Interviewer: The site on this Moraxella transcriptional regulator mixes charged and greasy side chains across helices and loops. How does an antibody Fv complement both?

The target sequence is: MSQRKAIFDYLMTGQTLDNQKAYKLFNMFCLPQRVSDLRLIYGIPVQSCLINLPNGKRFSSYWLERDYIAKVKAGEIESVWGANLATP

The starting Fv, numbered sequentially along each chain, is: VH: EVQLVESGGGLVQPGGSLRLSCAASGFTFSEYIMNWVRQAPGKGLEWVANIHVDDDDKYYVDSVRGRFTISRDNAKNSLYLQMNSLRAEDTAVYYCARNFRGKGHPQLPVFGYWGQGTLVTVSS VL: DIQMTQSPSTLSASVGDRVTITCRASQSINKFLAWYQQKPRKAPKLLIYKASNLQSGVPSRFSGSGSGTEFTLTISSLQPDDFATYYCQQHRGLPLTFGGGTKVEIK

Predicted complex (target, then binder):
Amino acid sequence: MSQRKAIFDYLMTGQTLDNQKAYKLFNMFCLPQRVSDLRLIYGIPVQSCLINLPNGKRFSSYWLERDYIAKVKAGEIESVWGANLATP
Amino acid sequence: EVQLVESGGGLVQPGGSLRLSCAASGFTFSEYIMNWVRQAPGKGLEWVANIHVDDDDKYYVDSVRGRFTISRDNAKNSLYLQMNSLRAEDTAVYYCARNFRGKGHPQLPVFGYWGQGTLVTVSS
Amino acid sequence: DIQMTQSPSTLSASVGDRVTITCRASQSINKFLAWYQQKPRKAPKLLIYKASNLQSGVPSRFSGSGSGTEFTLTISSLQPDDFATYYCQQHRGLPLTFGGGTKVEIK
């Protein structure tokens, strides 16, 4: 399973992803590049924002919109992995 | 102009190997999911394999899994199919095909561009 | 795997006839079905994707309809260039699968 598909499948659960989670879950070090691949090559509308912590640290958080997820699950939107996607 | 040109077909004995190539031009090869589709003489079409934008993301029809390897070289704009342990039922014309992409749309596993095909014959 | 069944396998028609070809899926594929035209010794040519979207450069006499499990390709007035074999292909799930083909012949 590719890193791009692993990220897509995770985001389809409705959960957010950041660099720390990507490392823990997928041993992945290049989440921003993989999100760029999803956006630019695969046309998947991954959302993001910069999160500012009280200690002055910042990180990017990524997600898919609930409406998009629902449409993919309903078969209204075909994803690049839609040919592999047997999502009920 | 998008062009896909297959090569490497020929006659091979059962259990033998062949490597097919597909030379791509007229588009940004590294951005496209590429496919192999085959057609046995006088028969219908069968999707064989695809490869996403790198070698980490590959999918195969069950009948070739473990015997065929799809790969790509983006620097050479080339798609490959290494076929091992060939069987008589692998006899077909093999086409290189590119996923369709409409303007402003994601790629679809629909084949808008095809090569001319290369014939593979597996026979004693 | 999603099995695609085309009917008829062969169809005889005259220039000017309305031709309808049917494709059925073994399970719902929503609207994710493509149609191809293939002439002897040539690669297939994409006609329609997502059941009803006409590919650029395809004559308007071709149309597609259907969703779920049953789909049709219609040629409203058959032209000499349309004598060929037609294939449907589901693009809902891997492995991608094609129908068995419908050969449209001169009556």
């Amino acid at each position: 399973m590719s890193q791009r598909k692993a990220i897509f499948d995770y985001l389809m659960t409705g959960q957010t992803l950041d660099n720390q989670k990507a490392y823990k879950l997928f041993n992945m070090f290049c989440l921003p590049q993989r999100v760029s691949d999803l956006r630019l090559i695969y046309g998947i509308p991954v959302q993001s924002c910069l999160i500012n912590l009280p200690n002055g640290k910042r990180f990017s958080s990524y997600w898919l919109e609930r409406d998009y997820i629902a449409k993919v699950k309903a078969g209204e939107i075909e994803s690049v992995w839609g040919a592999n996607l047997a999502t009920p | 102009e998008v062009q896909l040109v297959e090569s490497g077909g020929g006659l091979v004995q059962p259990g033998g190997s062949l490597r097919l190539s597909c030379a791509a031009s007229g588009f940004t090869f590294s951005e496209y999911i590429m496919n192999w589709v085959r057609q046995a003489p006088g028969k219908g079409l069968e999707w064989v394999a695809n490869i996403h934008v790198d070698d980490d993301d590959k999918y195969y029809v069950d009948s070739v899994r473990g015997r065929f390897t799809i790969s790509r070289d983006n620097a050479k704009n080339s798609l490959y199919l290494q076929m091992n342990s060939l069987r008589a039922e692998d006899t077909a014309v093999y086409y290189c095909a590119r996923n369709f992409r409409g303007k402003g749309h994601p790629q679809l596993p629909v084949f808008g561009y095809w090569g001319q095909g290369t014939l593979v014959t597996v026979s004693s | 795997d999603i099995q695609m069944t085309q009917s008829p396998s062969t169809l005889s028609a005259s220039v000017g006839d309305r031709v309808t070809i049917t494709c059925r899926a073994s399970q719902s594929i929503n609207k994710f079905l493509a149609w191809y035209q293939q002439k002897p010794r040539k690669a297939p040519k994409l006609l329609i994707y997502k059941a009803s979207n006409l590919q650029s450069g395809v004559p308007s006499r071709f149309s597609g309809s259907g969703s779920g499990t049953e789909f049709t390709l219609t040629i409203s007035s058959l032209q000499p260039d349309d004598f060929a074999t037609y294939y449907c292909q589901q693009h809902r799930g891997l492995p991608l699968t094609f129908g068995g083909g419908t050969k449209v012949e001169i009556k």

Designer: It has to cover nonpolar surface while leaving charges and backbone groups with partners or water. All the structures and binding effects we discuss are computed, and none is measured. Each candidate is compared with the template, the best design so far.

Interviewer: Could heavy-chain D54F, in CDR-H2, boost predicted affinity?

Designer: No, it likely reduces binding sharply. Heavy-chain D54 forms a salt bridge with target R4, which phenylalanine cannot make. The candidate has no reliable pose, so the ring's fit is unclear.

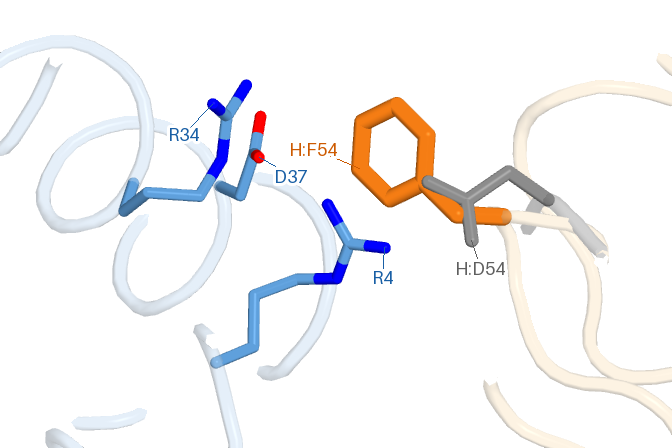
Heavy-chain D54F near target R4 and D37, with old side chains gray, new ones orange and target residues blue. Each close-up shows one of several predicted models, with close polar atoms joined by dashes; the description keeps to bonds found in a majority of the models.

Interviewer: Does binding rise after light-chain H91Y and G93S, in CDR-L3?

Designer: No, it is predicted to fall steeply. Light-chain H91 hydrogen-bonds to and rests against target E78, while light-chain G93 grazes target G82, A83 and N84. No dependable pose emerges. Either larger residue might crowd this loop.

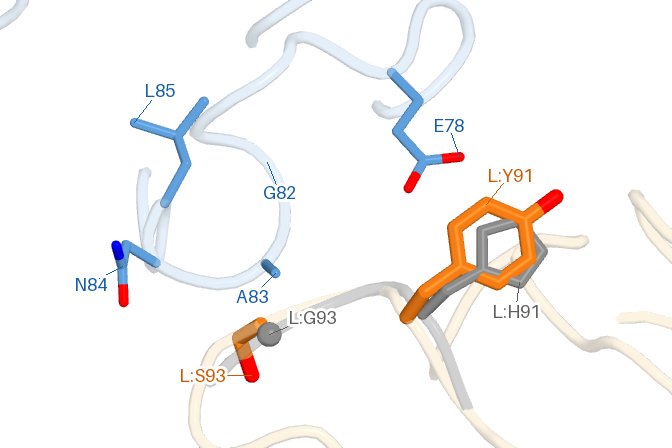
Light-chain H91Y and G93S near target E78 and G82 to L85.

Interviewer: Is weaker binding predicted for light-chain N30S, in CDR-L1?

Designer: No, comparable binding is predicted. Asparagine hydrogen-bonds to the backbone of target G75, which the shorter serine hardly reaches. That bond seems dispensable, and the template stays.

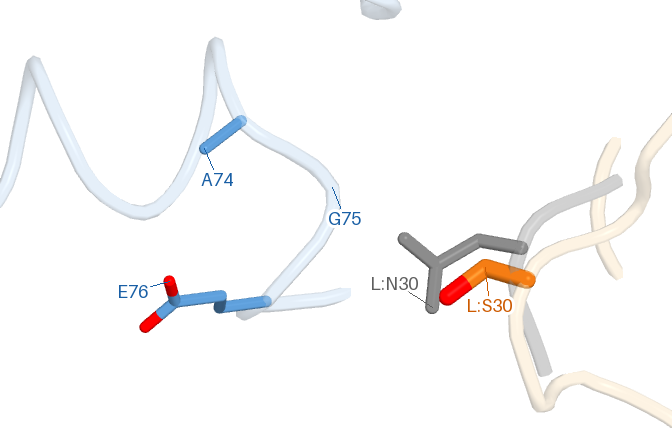
Light-chain N30S beside target A74, G75 and E76.

Interviewer: If built, would heavy-chain H52L with light-chain H91Y and G93S beat the template?

Designer: Probably not; it would fall far short. In CDR-H2, heavy-chain H52 hydrogen-bonds to target Y42 and lies against both it and W81. Leucine cannot make that bond, and the pose is uncertain. The light-chain pair already fares badly, though, so this says little about leucine.

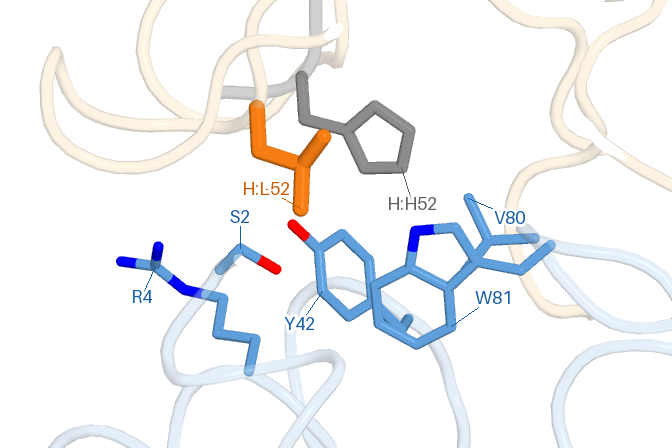
Heavy-chain H52L near target Y42, V80 and W81.

Interviewer: Does light-chain L94G, in CDR-L3, do anything to binding?

Designer: Not really, it is predicted to be neutral. Leucine only brushes target N84, and glycine makes a backbone-to-backbone hydrogen bond with target G82. That may offset glycine's added flexibility, but the edit is not kept.

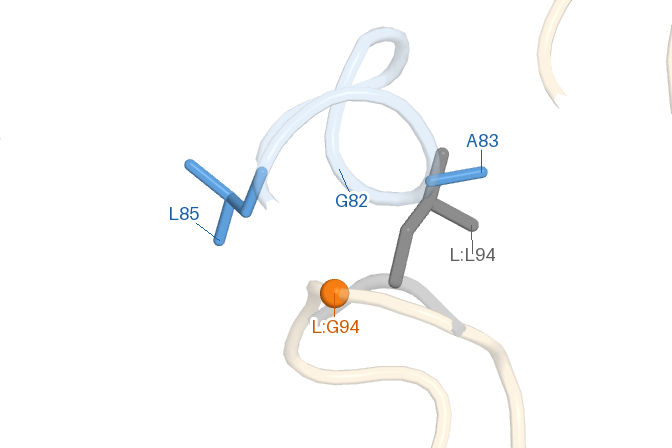
Light-chain L94G near target G82, A83 and L85.

Interviewer: I'm considering ordering heavy-chain D57L with L108Y. Better or worse?

Designer: Much worse, by prediction. Heavy-chain D57, in CDR-H2, hydrogen-bonds to target S2 and W81, and heavy-chain L108, in CDR-H3, sits against target E78. With no trustworthy pose, either lost polar bonds or tyrosine's bulk could be responsible.

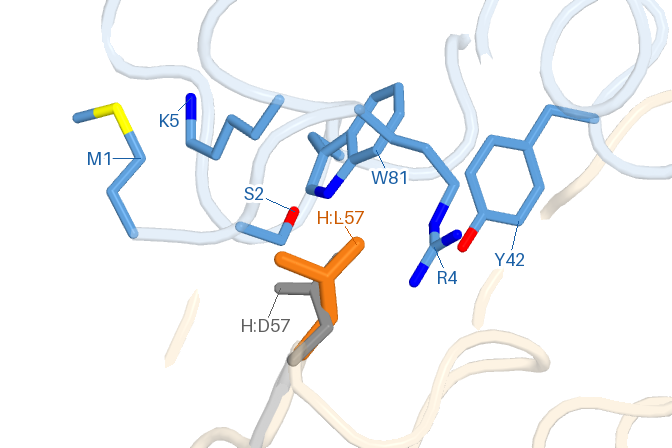
Heavy-chain D57L near target S2, R4 and W81.

Interviewer: Could heavy-chain I33L with light-chain K50N strengthen predicted binding?

Designer: No, binding likely stays level, and the template stands. In CDR-H1, leucine leans on target Y42 where isoleucine leans on V80, trading one hydrophobic contact for another. Light-chain position 50, in CDR-L2, skims target E78 either way. Heavy-chain D57 also gains a hydrogen bond to the target S2 backbone, without evident net benefit.

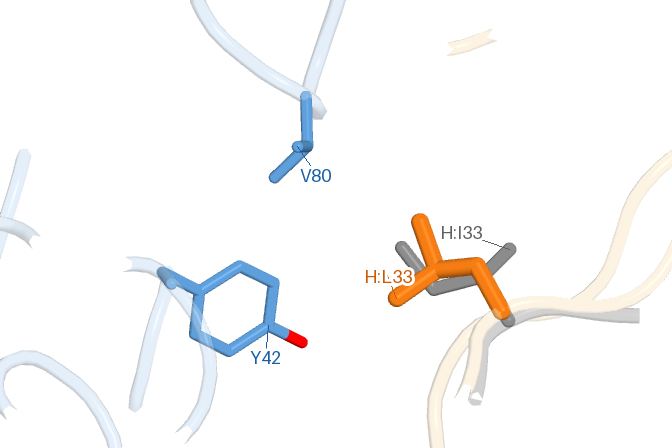
Heavy-chain I33L beside target Y42 and V80.

Interviewer: Does binding go up with light-chain H91N and G93A?

Designer: No, it is predicted to fall, and the pose is unresolved. Asparagine is polar but may not reproduce histidine's fit against target E78, while alanine may restrict the loop near target G82. Both positions again change together, so I cannot separate them.

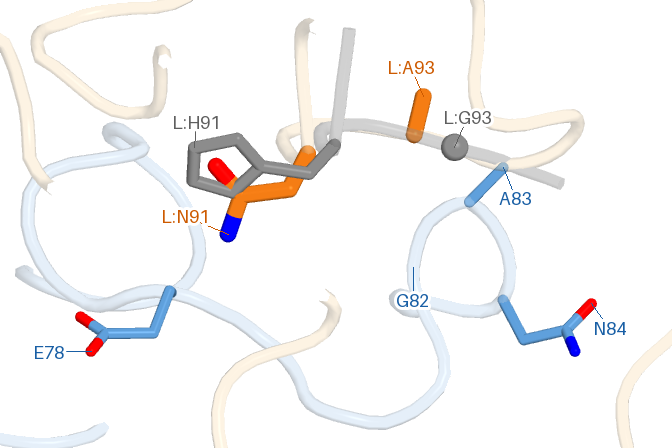
Light-chain H91N and G93A near target E78, G82, A83 and N84.

Interviewer: Would you expect heavy-chain P106R and P109K, with light-chain L94Y, to bind less well?

Designer: No, better binding is expected, and this becomes the template. In CDR-H3, heavy-chain P109 simply rests on target E78. Lysine forms a salt bridge with it, hydrogen-bonds to it through the backbone, and also bonds to the target S79 backbone. Heavy-chain position 106 goes from grazing target Y42 and G43 to lying against I77, while light-chain Y94 lightly touches target V80 and G82.

Elsewhere, heavy-chain Q107 gains a hydrogen bond to the target I41 backbone, and light-chain N30 loses its bond to target G75. Charge pairing is a plausible explanation, but no edit is isolated.

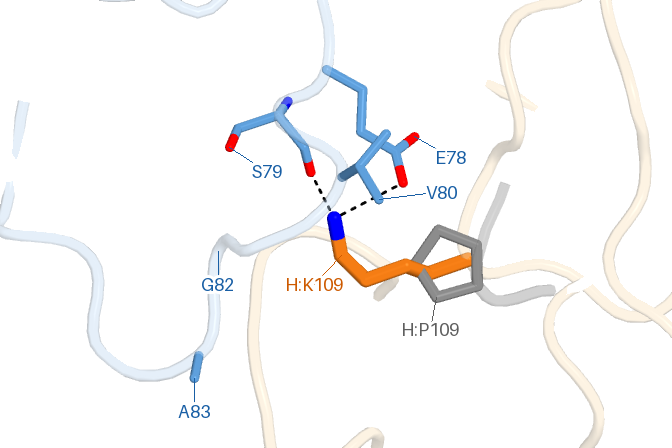
Heavy-chain P109K near target E78, S79 and V80.

Interviewer: Would a candidate with heavy-chain I33P and H52R outdo the new template?

Designer: Probably not; it would fall well short. Heavy-chain I33 now contacts target Y42, and heavy-chain H52 meets target V80 and W81, hydrogen-bonding to the latter. No convincing pose remains. Proline may distort CDR-H1, or arginine's charge may suit this hydrophobic patch poorly.

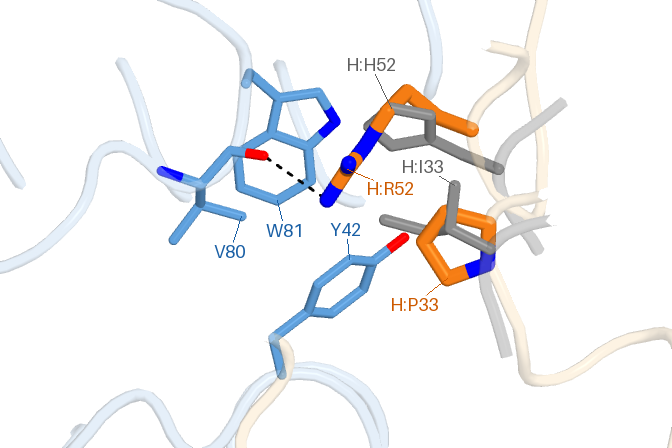
Heavy-chain I33P and H52R near target Y42, V80 and W81.

Interviewer: Do heavy-chain L108F and light-chain H91K and Y94K affect binding?

Designer: Yes, they are predicted to weaken it greatly. Light-chain K91 replaces histidine's hydrogen bond to target E78 with a salt bridge, and light-chain K94 bonds to the target W81 backbone. Heavy-chain F108, however, largely loses leucine's contact with target E78. The contacts don't fully explain the drop, though stripping water from added charges may cost more than their bonds repay.

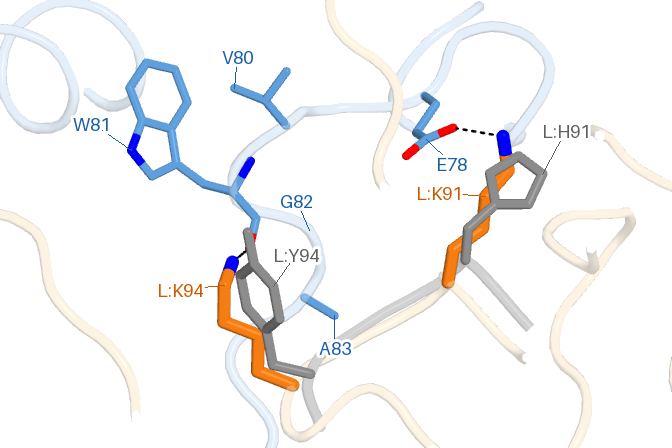
Light-chain H91K and Y94K near target E78, V80 and W81.

Interviewer: Suppose I order heavy-chain D57N with R106F. Is that better or worse?

Designer: Far worse, the predictions say. Phenylalanine extends arginine's contact with target I77 to I44, Y68 and E78 through V80. Asparagine keeps a hydrogen bond to target S2 but loses the one to W81. Both edits remove a charge, and the broader packing apparently fails to compensate.

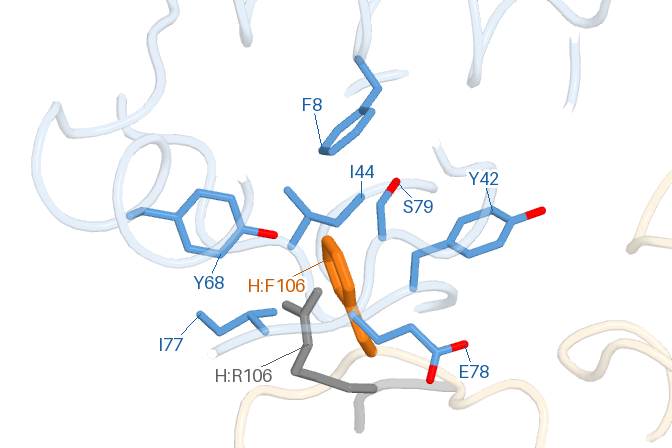
Heavy-chain R106F among target I44, Y68, I77 and E78.

Interviewer: Could light-chain Q27A and F32Y, in CDR-L1, improve predicted affinity?

Designer: No, they likely reduce it. Alanine gives up a faint contact with target T87. Phenylalanine lies against target G75, I77 and E78, and tyrosine hydrogen-bonds to their backbone but loses the packing on I77. Heavy-chain Q107 also loses its bond to target I41, and light-chain H91 its packing against target E78. Accommodating the hydroxyl may shift the wider interface.

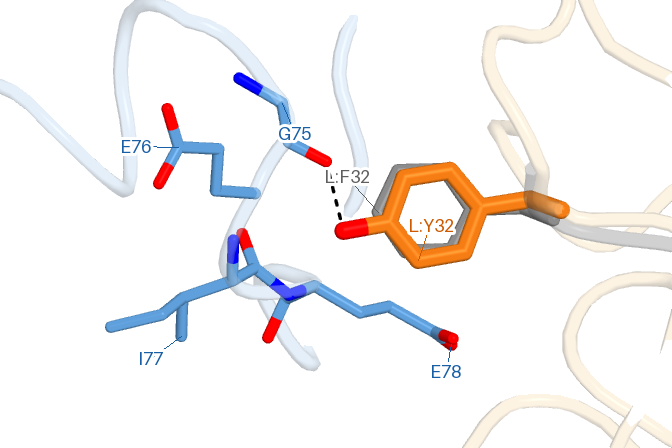
Light-chain F32Y beside target G75, I77 and E78.

Interviewer: Does binding rise with heavy-chain D54F and light-chain N30Y together?

Designer: Yes, it is predicted to rise, and both edits enter the template. Phenylalanine trades the salt bridge to target R4 for packing against R4, D37, I41 and Y42, while heavy-chain V53 loses contact with target R4. Tyrosine gives up asparagine's current hydrogen bond to the target A74 backbone and covers A74 and G75.

Alone in the starting design, heavy-chain D54F is predicted to be very damaging, so its effect seems to depend on context. The partner edit or the inherited ones could make the difference.

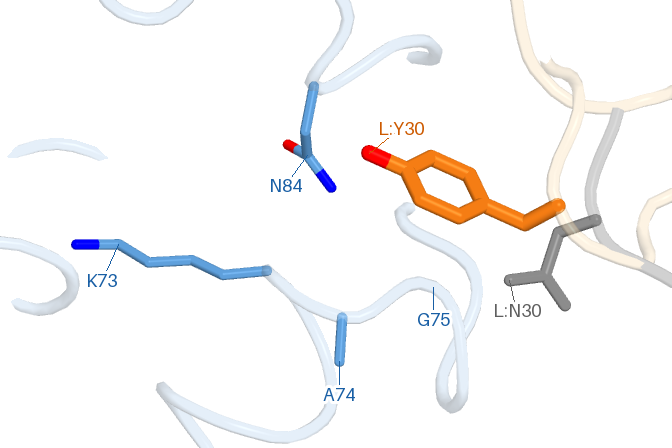
Light-chain N30Y near target K73, A74 and G75.

Interviewer: Would you expect heavy-chain H52F to bind less well than that template?

Designer: No, better binding is predicted, and this single edit is carried forward. Histidine here contacts only target W81, whereas phenylalanine reaches Y42, V80 and W81. A nonpolar ring plausibly fills this patch better. Around it, heavy-chain I33 gains target V80, and heavy-chain D56 meets target S2 and forms a salt bridge with R4, although heavy-chain V53 loses target Y42.

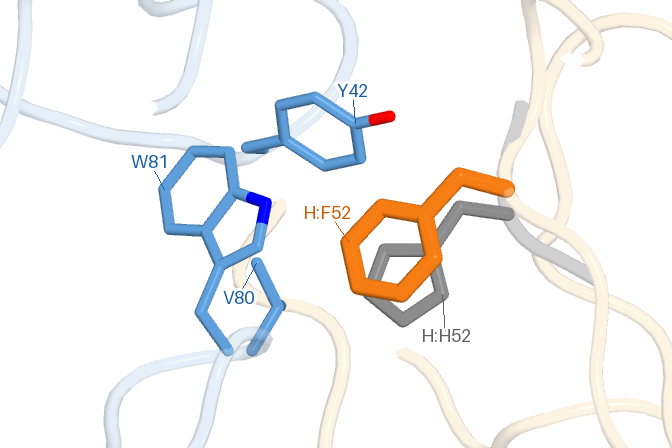
Heavy-chain H52F among target Y42, V80 and W81.

Interviewer: If made, would light-chain Y30I with Y94L beat the template?

Designer: Probably not; it would trail far behind. Isoleucine keeps target G75 but loses A74. Light-chain Y94 now hydrogen-bonds to the target V80 backbone and rests on W81, while leucine scarcely reaches W81. Light-chain R92 also loses target L85. The smaller side chains seem to leave the target's loop less well covered, though their shares are unknown.

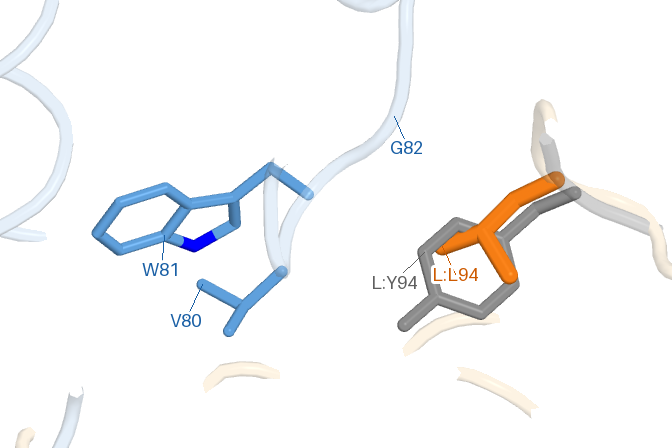
Light-chain Y94L near target V80, W81 and G82.

Interviewer: Which design comes out best overall?

Designer: The one carrying heavy-chain H52F, D54F, P106R and P109K with light-chain N30Y and L94Y. It is predicted to bind far better than the start, with a confidently modelled interface.

Its sequence is: VH: EVQLVESGGGLVQPGGSLRLSCAASGFTFSEYIMNWVRQAPGKGLEWVANIFVFDDDKYYVDSVRGRFTISRDNAKNSLYLQMNSLRAEDTAVYYCARNFRGKGHRQLKVFGYWGQGTLVTVSS VL: DIQMTQSPSTLSASVGDRVTITCRASQSIYKFLAWYQQKPRKAPKLLIYKASNLQSGVPSRFSGSGSGTEFTLTISSLQPDDFATYYCQQHRGYPLTFGGGTKVEIK

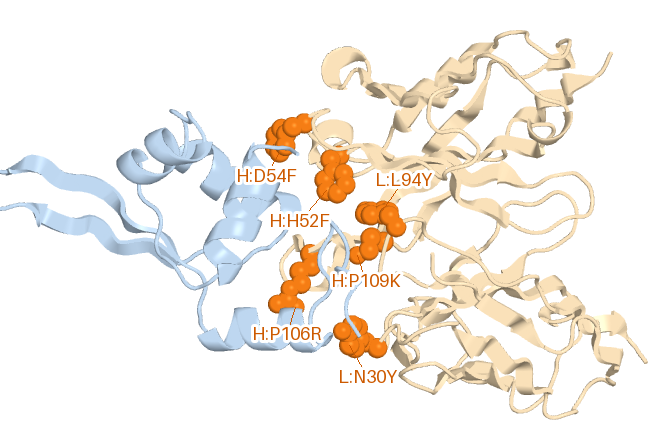
The final complex, with the target pale blue, the binder pale orange and side chains differing from the start as orange spheres.

Interviewer: So what does this target want from a binder?

Designer: The predictions favor hydrophobic cover for target Y42, V80 and W81, from heavy-chain F52 and I33 and light-chain Y94. Around target E78, they favor heavy-chain K109 as a charge partner, light-chain H91 as a hydrogen-bond partner, and packing from heavy-chain L108 and light-chain F32. Heavy-chain D56 and D57 supply acidic partners for target R4, S2 and W81. In this setting, aromatic rings suit heavy-chain 54, by target I41, and light-chain 30, by target A74 and G75.

They disfavor candidates that replace light-chain H91 or heavy-chain D57, enlarge heavy-chain L108, or shrink both light-chain tyrosines, although all that evidence comes from combined edits. They also caution against adding a hydrogen bond or salt bridge at the expense of the surrounding fit.